# Side-chain swaps in a minibinder against a CENP-V/GFA domain protein

The target is a CENP-V/GFA domain-containing protein from Pseudomonadota, possibly just one domain of it: MTDQIATGSCQCGKIRYSLLAPSRELHHCHCSMCRKCHASMFGTYATIQREYFLLEEGKEHLTTHLTTSDVHRHFCSGCGAHIYIDVDWEPDLVWFTPGTIDTGHPQHPVETERHIWVGSKNPLYSITGDLPKHEEFD

The starting design is a helical minibinder of 74 residues: QDEGFSAAERRRLYREARRLLKEFLREGKGPAAVIAWARANVKDPKVLRLLIRYVKRLGRQYYGFGDPQKLLQQ

Here is the predicted structure of the unmutated complex.
């Protein structure tokens, strides 16, 4: 039996999930799409194999927004909290939102933490700290 | 994971992945459609595997966490 290493939920609590294994990476994305979807200066995501991302409860409260036909962004219909992304070309992967974690930690390798798409950063926000900053994904 | 390709051959396949994504984007299509096309039309399995790997990477970069229009600017 795989032990859970973290749990998370939407703001209203209707949707709940567990992480059953360490995440592969974590990034802060400053692209305009992530900023707008989260109504925030950036969006934070961590990558995990789908089999280790377990929706425990409230699946019926998920609404899906397609930014393209291939990209599915899932959020709570009640409170709007974004929970995860999956994409048609990578069916075995999930990108969940660590900002929704309630207990535990993604356990991603710390060296994967970085800012991406900083070339699209909102000028009202200044990134502080020493994390790597990539203009795009390259 | 070079599949026995030279550096020049890898760069050529990366450019081909990029070219296919640009073409499909202009038609309103994304990485999944490129992969489906490649499976139907690319005969060499080593070429197919590497091409799909590049399409997936570029898909994450420009469709998942970026801006597909930036792909057209190169």
């Amino acid at each position: 039996m795989t032990d859970q290493i973290a749990t998370g939920s939407c703001q209203c609590g209707k949707i709940r999930y567990s992480l059953l294994a360490p995440s592969r990476e974590l990034h802060h994305c400053h692209c305009s799409m992530c900023r707008k979807c989260h109504a925030s200066m950036f969006g934070t995501y961590a990558t995990i194999q789908r089999e280790y991302f377990l929706l425990e409860e409230g699946k019926e409260h998920l609404t899906t927004h397609l930014t393209t036909s291939d990209v599915h962004r899932h959020f709570c219909s009640g409170c709007g909290a974004h929970i995860y992304i999956d994409v048609d070309w990578e069916p075995d992967l999930v990108w969940f939102t660590p900002g929704t974690i309630d207990t535990g930690h993604p356990q991603h390798p710390v060296e994967t933490e970085r800012h991406i798409w900083v070339g699209s950063k909102n000028p009202l926000y200044s990134i502080t700290g020493d994390l790597p900053k990539h203009e795009e994904f390259d | 994971q070079d599949e026995g390709f030279s550096a020049a051959e890898r760069r050529r396949l990366y450019r081909e992945a990029r070219r296919l994504l640009k073409e499909f984007l202009r038609e309103g299509k994304g990485p999944a459609a490129v992969i489906a096309w490649a499976r139907a039309n690319v005969k060499d399995p080593k070429v197919l595997r590497l091409l799909i790997r590049y399409v997936k990477r570029l898909g994450r970069q420009y469709y998942g966490f970026g801006d597909p229009q930036k792909l057209l600017q190169q």

All structures and binding effects here are computed, and none has been measured.

The binder meets the target mainly through helix 3 and the following loop. There, Phe65 sits among the target's His27, Cys29, Tyr45, Ile85, Trp95 and Ile116. The binder's Pro31, Lys56 and Tyr63 gather around target Trp89, while its Tyr62 and Lys70 lie against target Trp117. Binder Arg60 forms a salt bridge with target Glu90.

Every swap is in the binder. Each design is made from, and compared with, the best one so far, called the parent.

## 1. Leu25 to Ala and Tyr63 to Trp

Together, these swaps are predicted to improve binding. Position 25, in helix 1, has no lasting target contact with either residue. In helix 3, Tyr63 touches only the target's Trp89, whereas Trp63 also reaches its Thr68 and Ser69 and makes a backbone hydrogen bond with Thr68. The broader ring is a plausible cause, though neither swap is tested alone. This design becomes the parent.

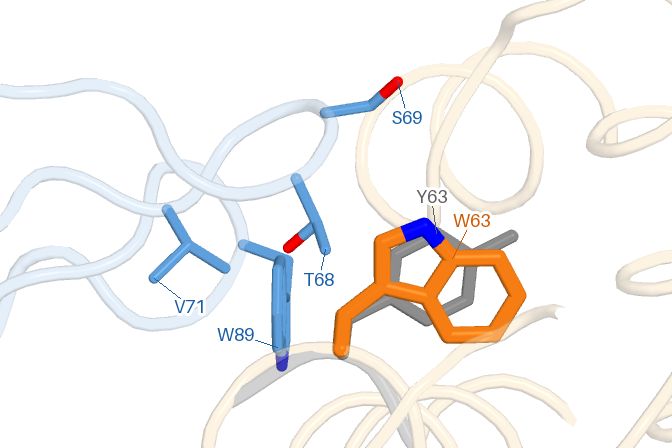
Tyr63 to Trp near target Thr68, Ser69 and Trp89, with the old side chain gray, the new one orange and target residues blue. Dashes in these pictures mark polar contacts in a single prediction; some don't hold up in repeat predictions, and the text doesn't count them.

## 2. Gly30 to Lys

This swap is predicted to be strongly deleterious. Gly30 lies in the loop before helix 2, just grazing the target's Ser69 and Asp70. With lysine, the complex cannot be modelled confidently, so there are no new contacts to interpret. The loop may need glycine's small size or backbone freedom.

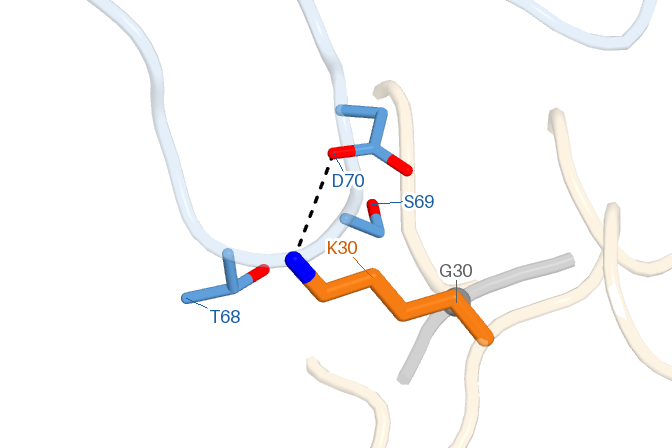
Gly30 to Lys beside target Thr68, Ser69 and Asp70.

## 3. Tyr62 to Trp

The design is inferior by the score. Tyr62, in helix 3, rests on target Trp117 and hydrogen-bonds to target Glu136. Tryptophan touches both but loses the hydrogen bond. Binder Lys70 also trades its contact with Trp117 for a hydrogen bond to target Ser120, suggesting that the bigger ring disturbs its neighbours.

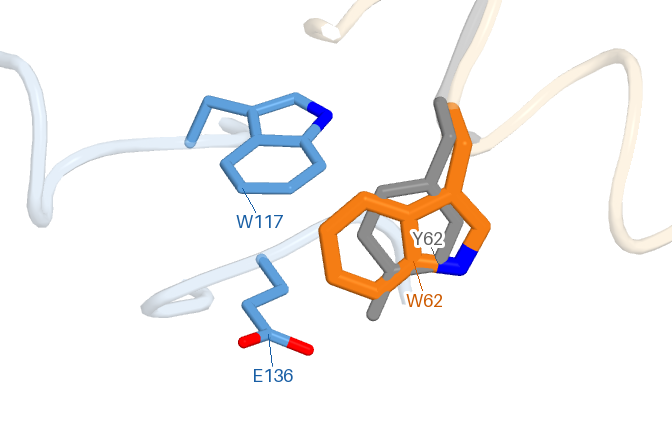
Tyr62 to Trp with target Trp117 and Glu136.

## 4. Gly64 to Ile

Isoleucine here is predicted to be beneficial. Gly64, at the end of helix 3, offers only a backbone hydrogen bond to target Arg73. Ile64 keeps it and nestles against the target's Ile85, Val87, Trp89 and Trp95, apparently filling a hydrophobic hollow that glycine leaves empty. Neighbouring Phe65 gives up target His27 and Ile85 and picks up Cys34. The swap joins Ala25 and Trp63 in the parent.

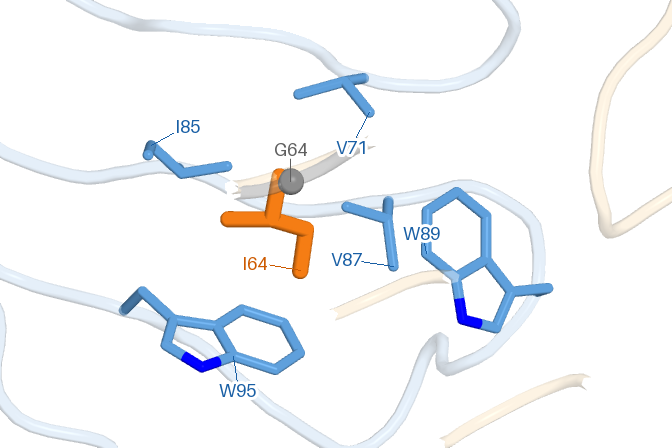
Gly64 to Ile among target Ile85, Val87, Trp89 and Trp95.

## 5. Phe65 to Tyr

The swap is predicted to be neutral, so the parent stays. Like phenylalanine, tyrosine contacts the target's Cys29, Tyr45, Ile116 and Phe137, but it loses Cys34 and Trp95. The pocket seems to accept the ring while offering no reward for an added hydroxyl.

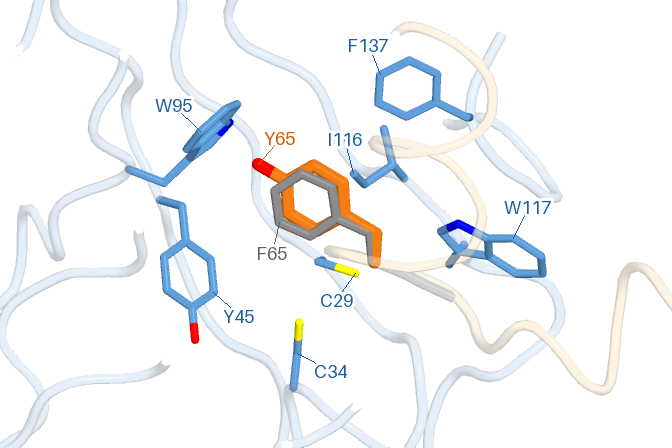
Phe65 to Tyr among target Cys29, Tyr45, Trp95, Ile116 and Phe137.

## 6. Ala32 to Val

Predicted binding is essentially unchanged. Both residues, in helix 2, make a backbone hydrogen bond to target Asp70. Valine adds side-chain contact with the target's Asp70, Asp88 and Trp89, but binder Ile35 loses touch with Trp89, which may cancel any gain.

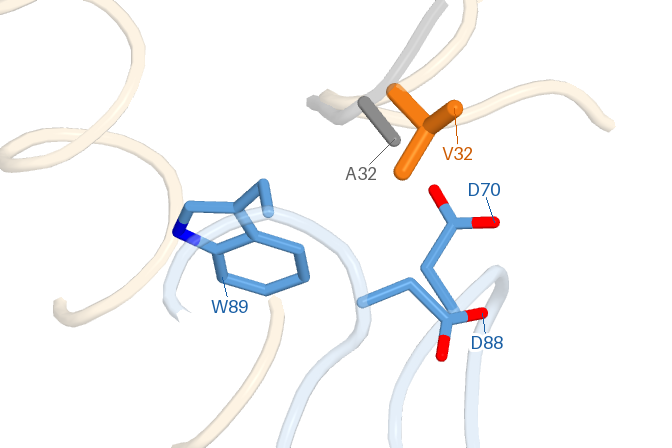
Ala32 to Val near target Asp70, Asp88 and Trp89.

## 7. Gly66 to Ile

This swap is predicted to impair binding severely. Gly66, in the loop after helix 3, only skims the target's Cys31, Met33 and Trp117. Isoleucine presses against Cys31 and Trp117, while helix 3 loses the hydrogen bonds from Gln61 to target Trp117 and from Tyr62 to target Glu136. Binder Arg60 also leaves target Phe137. The branched side chain probably acts as a wedge where there is little room.

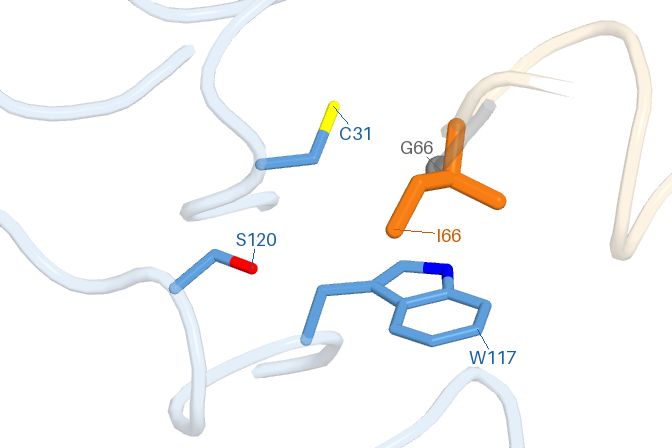
Gly66 to Ile with target Cys31, Trp117 and Ser120.

## 8. Ala25 to Arg and Trp63 to Phe

By the score, this pair is inferior to the parent. Arg25 only brushes target Thr68. Phe63 holds on to target Trp89 but loses the contacts with Thr68 and Ser69, hydrogen bond included, and binder Gly28 loses its backbone hydrogen bond to Ser69. That fits a preference for the larger ring, although arginine may share the blame.

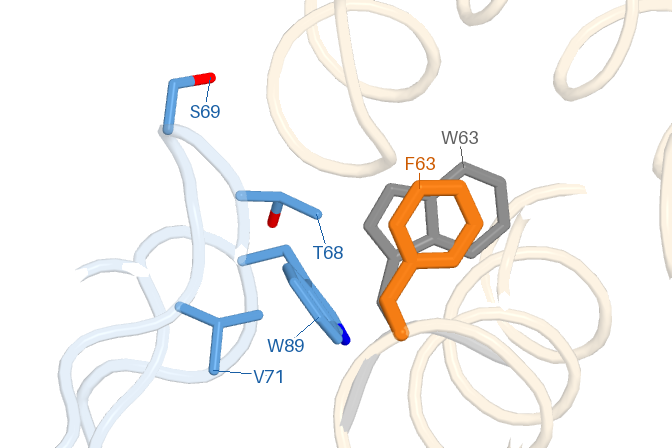
Trp63 to Phe near target Thr68, Ser69 and Trp89.

## 9. Gly28 to Tyr and Gln74 to Met

The combination is predicted to be deleterious. Tyr28, in the loop after helix 1, keeps the backbone hydrogen bond to target Ser69, but its ring finds no partner. At the binder's C-terminus, methionine cannot reproduce Gln74's hydrogen bond to target Glu136. Either that loss or the removal of a loop glycine could be responsible.

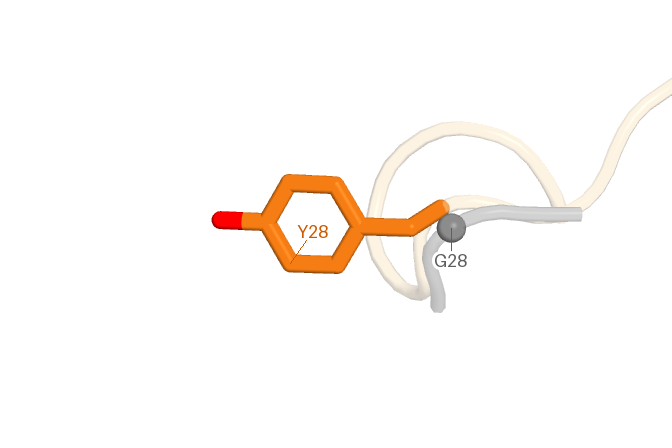
Gly28 to Tyr, with no target residue near enough to be drawn.

## 10. Asp67 to Ser

Serine is predicted to be neutral. With either residue, this loop position has only a glancing contact with target Met33, so the negative charge appears to matter little.

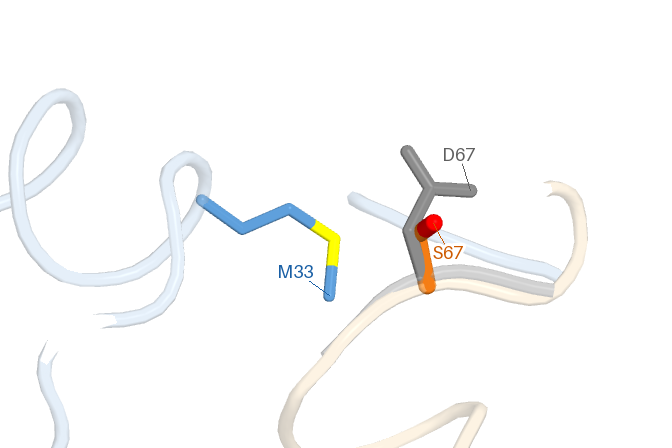
Asp67 to Ser beside target Met33.

## 11. Pro31 to Glu and Gly59 to Ala

This design is far inferior by the score. In helix 2, Glu31 keeps proline's contact with target Trp89 and gains a backbone hydrogen bond to target Asp70, but brings its negative charge close to that aspartate. In helix 3, Ala59 leans on Trp89, which glycine hardly reaches. Binder Gly28 and Trp63 lose their hydrogen bonds to target Ser69 and Thr68, respectively. Repulsion, crowding and the loss of proline's rigidity are all possible causes.

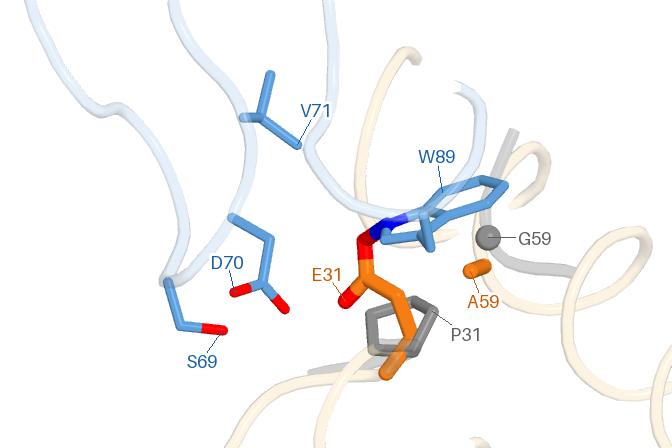
Pro31 to Glu and Gly59 to Ala around target Ser69, Asp70 and Trp89.

## 12. Phe65 to Tyr and Asp67 to Leu

The pair is predicted to leave binding about the same. Tyr65 again loses target Cys34 and Trp95, and Leu67 makes firmer contact with target Met33 than aspartate does. Since Tyr65 alone is also neutral, the added hydrophobic contact seems to be worth little.

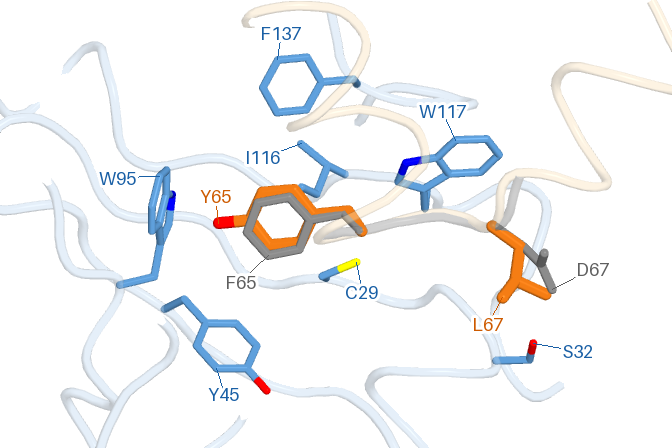
Phe65 to Tyr and Asp67 to Leu near target Cys29, Ser32, Tyr45 and Ile116.

## 13. Phe65 to Gln

Glutamine is predicted to impair binding. It retains the target's Cys29 and Ile116 and makes a backbone hydrogen bond to Trp117, but loses Cys34, Tyr45, Trp95 and Phe137. A flexible polar amide is probably a poor substitute for a ring in this largely nonpolar pocket.

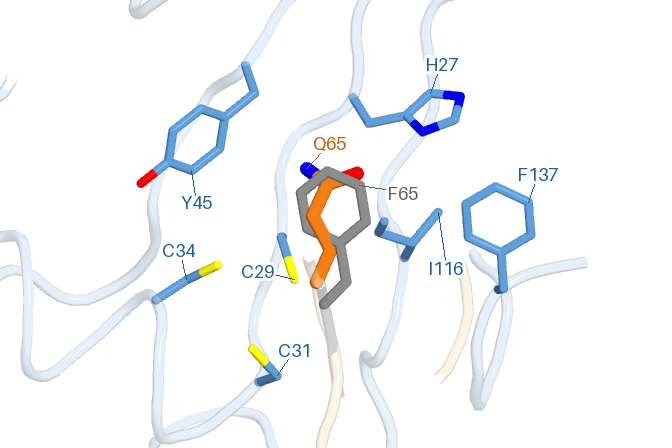
Phe65 to Gln among target Cys29, Cys34, Tyr45, Ile116 and Phe137.

## 14. Gln61 to Glu and Tyr62 to Phe

These helix 3 swaps are predicted to be neutral together. Both remove hydrogen bonds to target Glu136, and Glu61 sits near the like charge of target Asp138. However, Glu61 keeps its backbone bond to target Trp117 and its contact with Phe137, and Phe62 still covers Trp117. The bonds to Glu136 therefore look dispensable, which suggests that bulk is the greater problem in design 3.

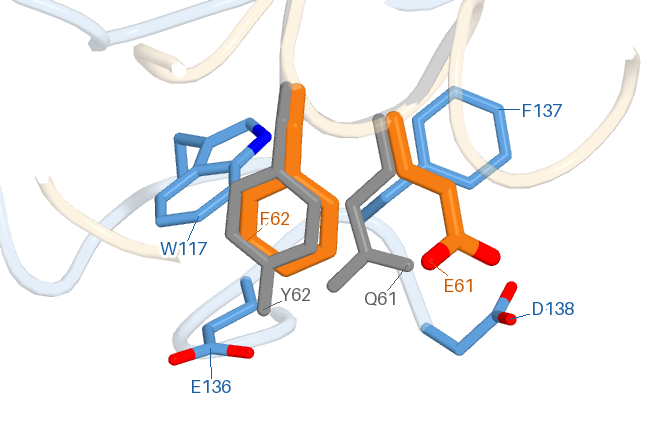
Gln61 to Glu and Tyr62 to Phe with target Trp117, Glu136, Phe137 and Asp138.

## 15. Arg57 to Lys

The design is level with the parent by the score. Arg57, in helix 3, sits at the fringe of the interface near target Phe137 and Asp138. Lysine keeps the positive charge and a faint contact with Asp138, so little changes.

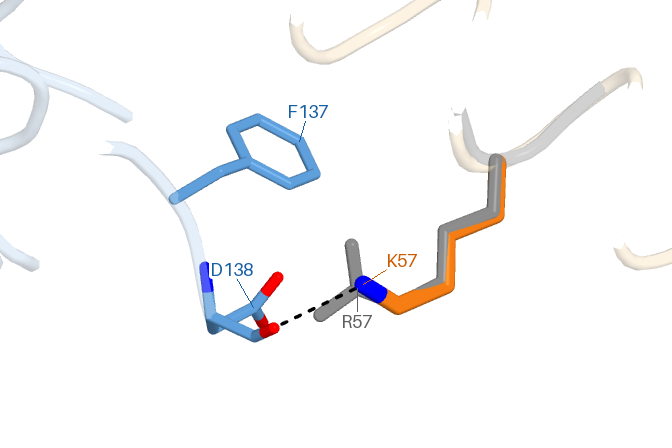
Arg57 to Lys near target Phe137 and Asp138.

## 16. Lys56 to Phe and Gly66 to Met

A large impairment of binding is predicted. Phe56, in helix 3, touches target Trp89 and Glu90 as lysine does. Met66 pushes against target Cys31 and Trp117, and binder Gln61 and Tyr62 lose the same hydrogen bonds as in design 7. That resemblance points toward position 66, but Phe56, which removes a positive charge beside Glu90, may contribute.

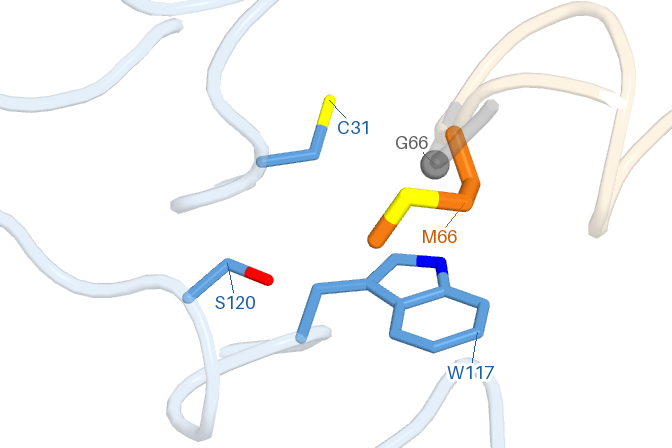
Gly66 to Met with target Cys31, Trp117 and Ser120.

## 17. Gln61 to Asn and Phe65 to Leu

This pair is inferior by the score. The shorter Asn61 keeps its backbone bond to target Trp117 but loses the hydrogen bond to Glu136. Leu65 retains the target's Cys29, Tyr45 and Ile116 while missing Cys34, Trp95 and Phe137. Given designs 13 and 14, losing the aromatic ring is the likelier cause, though it is not isolated here.

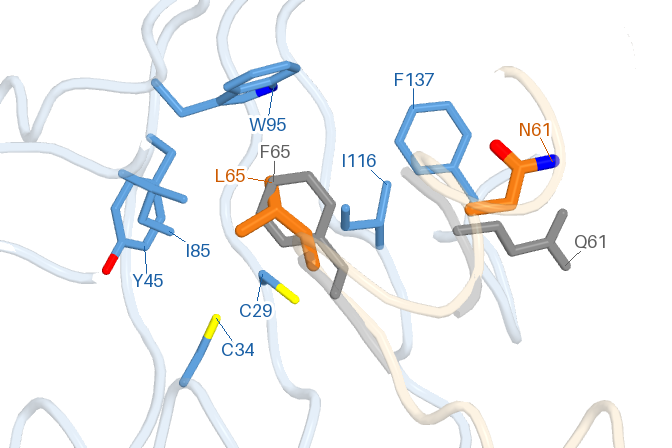
Phe65 to Leu and Gln61 to Asn near target Cys29, Tyr45, Ile116 and Phe137.

## 18. Tyr62 to Phe and Gly66 to Glu

Together these are predicted to be deleterious. Phe62 stays on target Trp117 without the hydrogen bond to Glu136. Glu66 also settles against Trp117, and binder Phe65 loses target Cys34. Because Phe62 is tolerated in design 14, suspicion falls on the new side chain at 66.

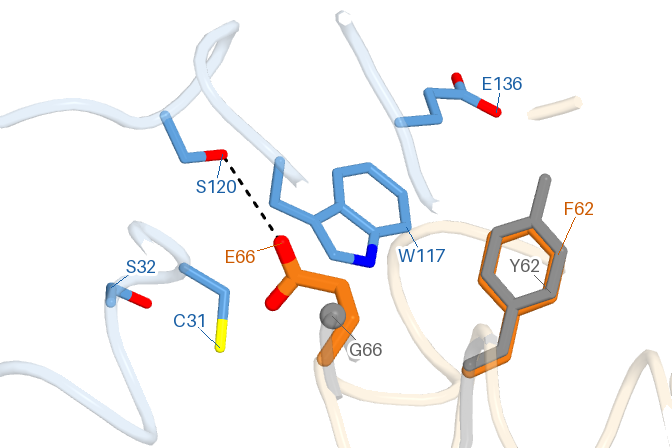
Gly66 to Glu and Tyr62 to Phe near target Cys31, Trp117 and Glu136.

## 19. Lys56 to Asn

The predicted effect is neutral. Asparagine preserves the contacts with target Trp89 and Glu90 and adds a hydrogen bond to Glu90. That bond may simply make up for the lost positive charge, and the parent is retained.

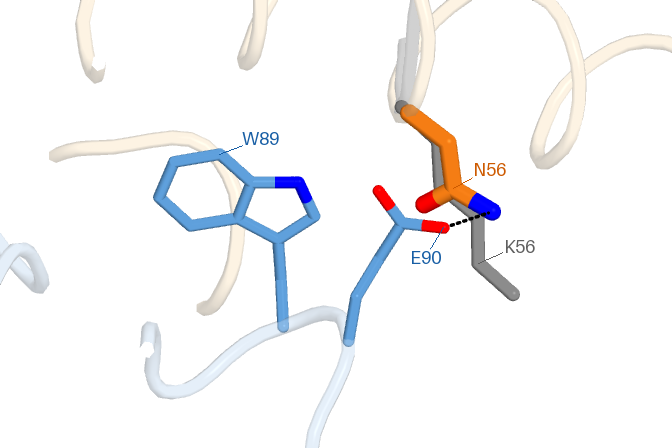
Lys56 to Asn beside target Trp89 and Glu90.

## The final design

Design 4 is the best overall, carrying Leu25 to Ala, Tyr63 to Trp and Gly64 to Ile. It is far superior to the start by the score, and its interface is predicted with confidence.

Its sequence is: QDEGFSAAERRRLYREARRLLKEFAREGKGPAAVIAWARANVKDPKVLRLLIRYVKRLGRQYWIFGDPQKLLQQ

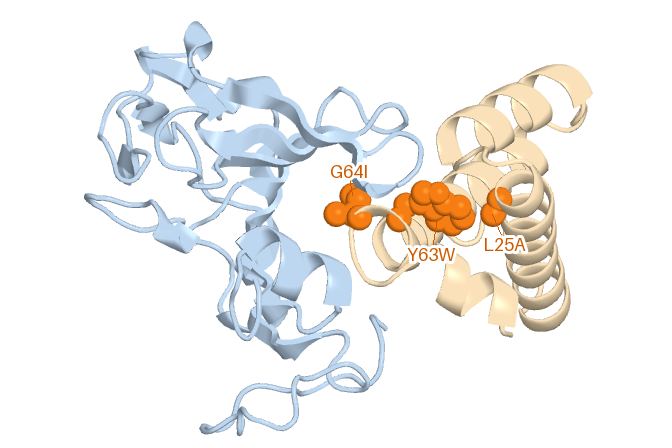
The final complex, with the target pale blue, the binder pale orange and the side chains that differ from the start as orange spheres.

## What this target wants from a binder

The predictions favor a hydrophobic cluster at binder positions 63 to 65. Isoleucine at 64, filling the space among target Ile85, Val87, Trp89 and Trp95, has the clearest support. Position 65 prefers an aromatic ring, Phe or Tyr, against target Cys29, Tyr45, Ile116 and Phe137. Tryptophan appears best at 63, spanning target Thr68, Ser69 and Trp89, although it is only ever changed along with position 25.

Around that cluster, the favored designs keep Tyr or Phe at 62 against target Trp117. They also retain Arg60's salt bridge to target Glu90 and the backbone hydrogen bonds to target Ser69, Asp70, Arg73 and Trp117, though these are not tested separately. Binder positions 32, 56, 57 and 67 tolerate modest changes without predicted gain.

The predictions argue against replacing Gly30 or Gly66, enlarging position 62 to Trp, or removing the ring at 65. Paired swaps also suggest caution with Gly28, Gly59, Gln74 and an acidic residue at 31 beside target Asp70. Added bulk is favored where a nonpolar hollow can receive it, as at 64, and disfavored where the binder's loop already runs close to the target, as at 66.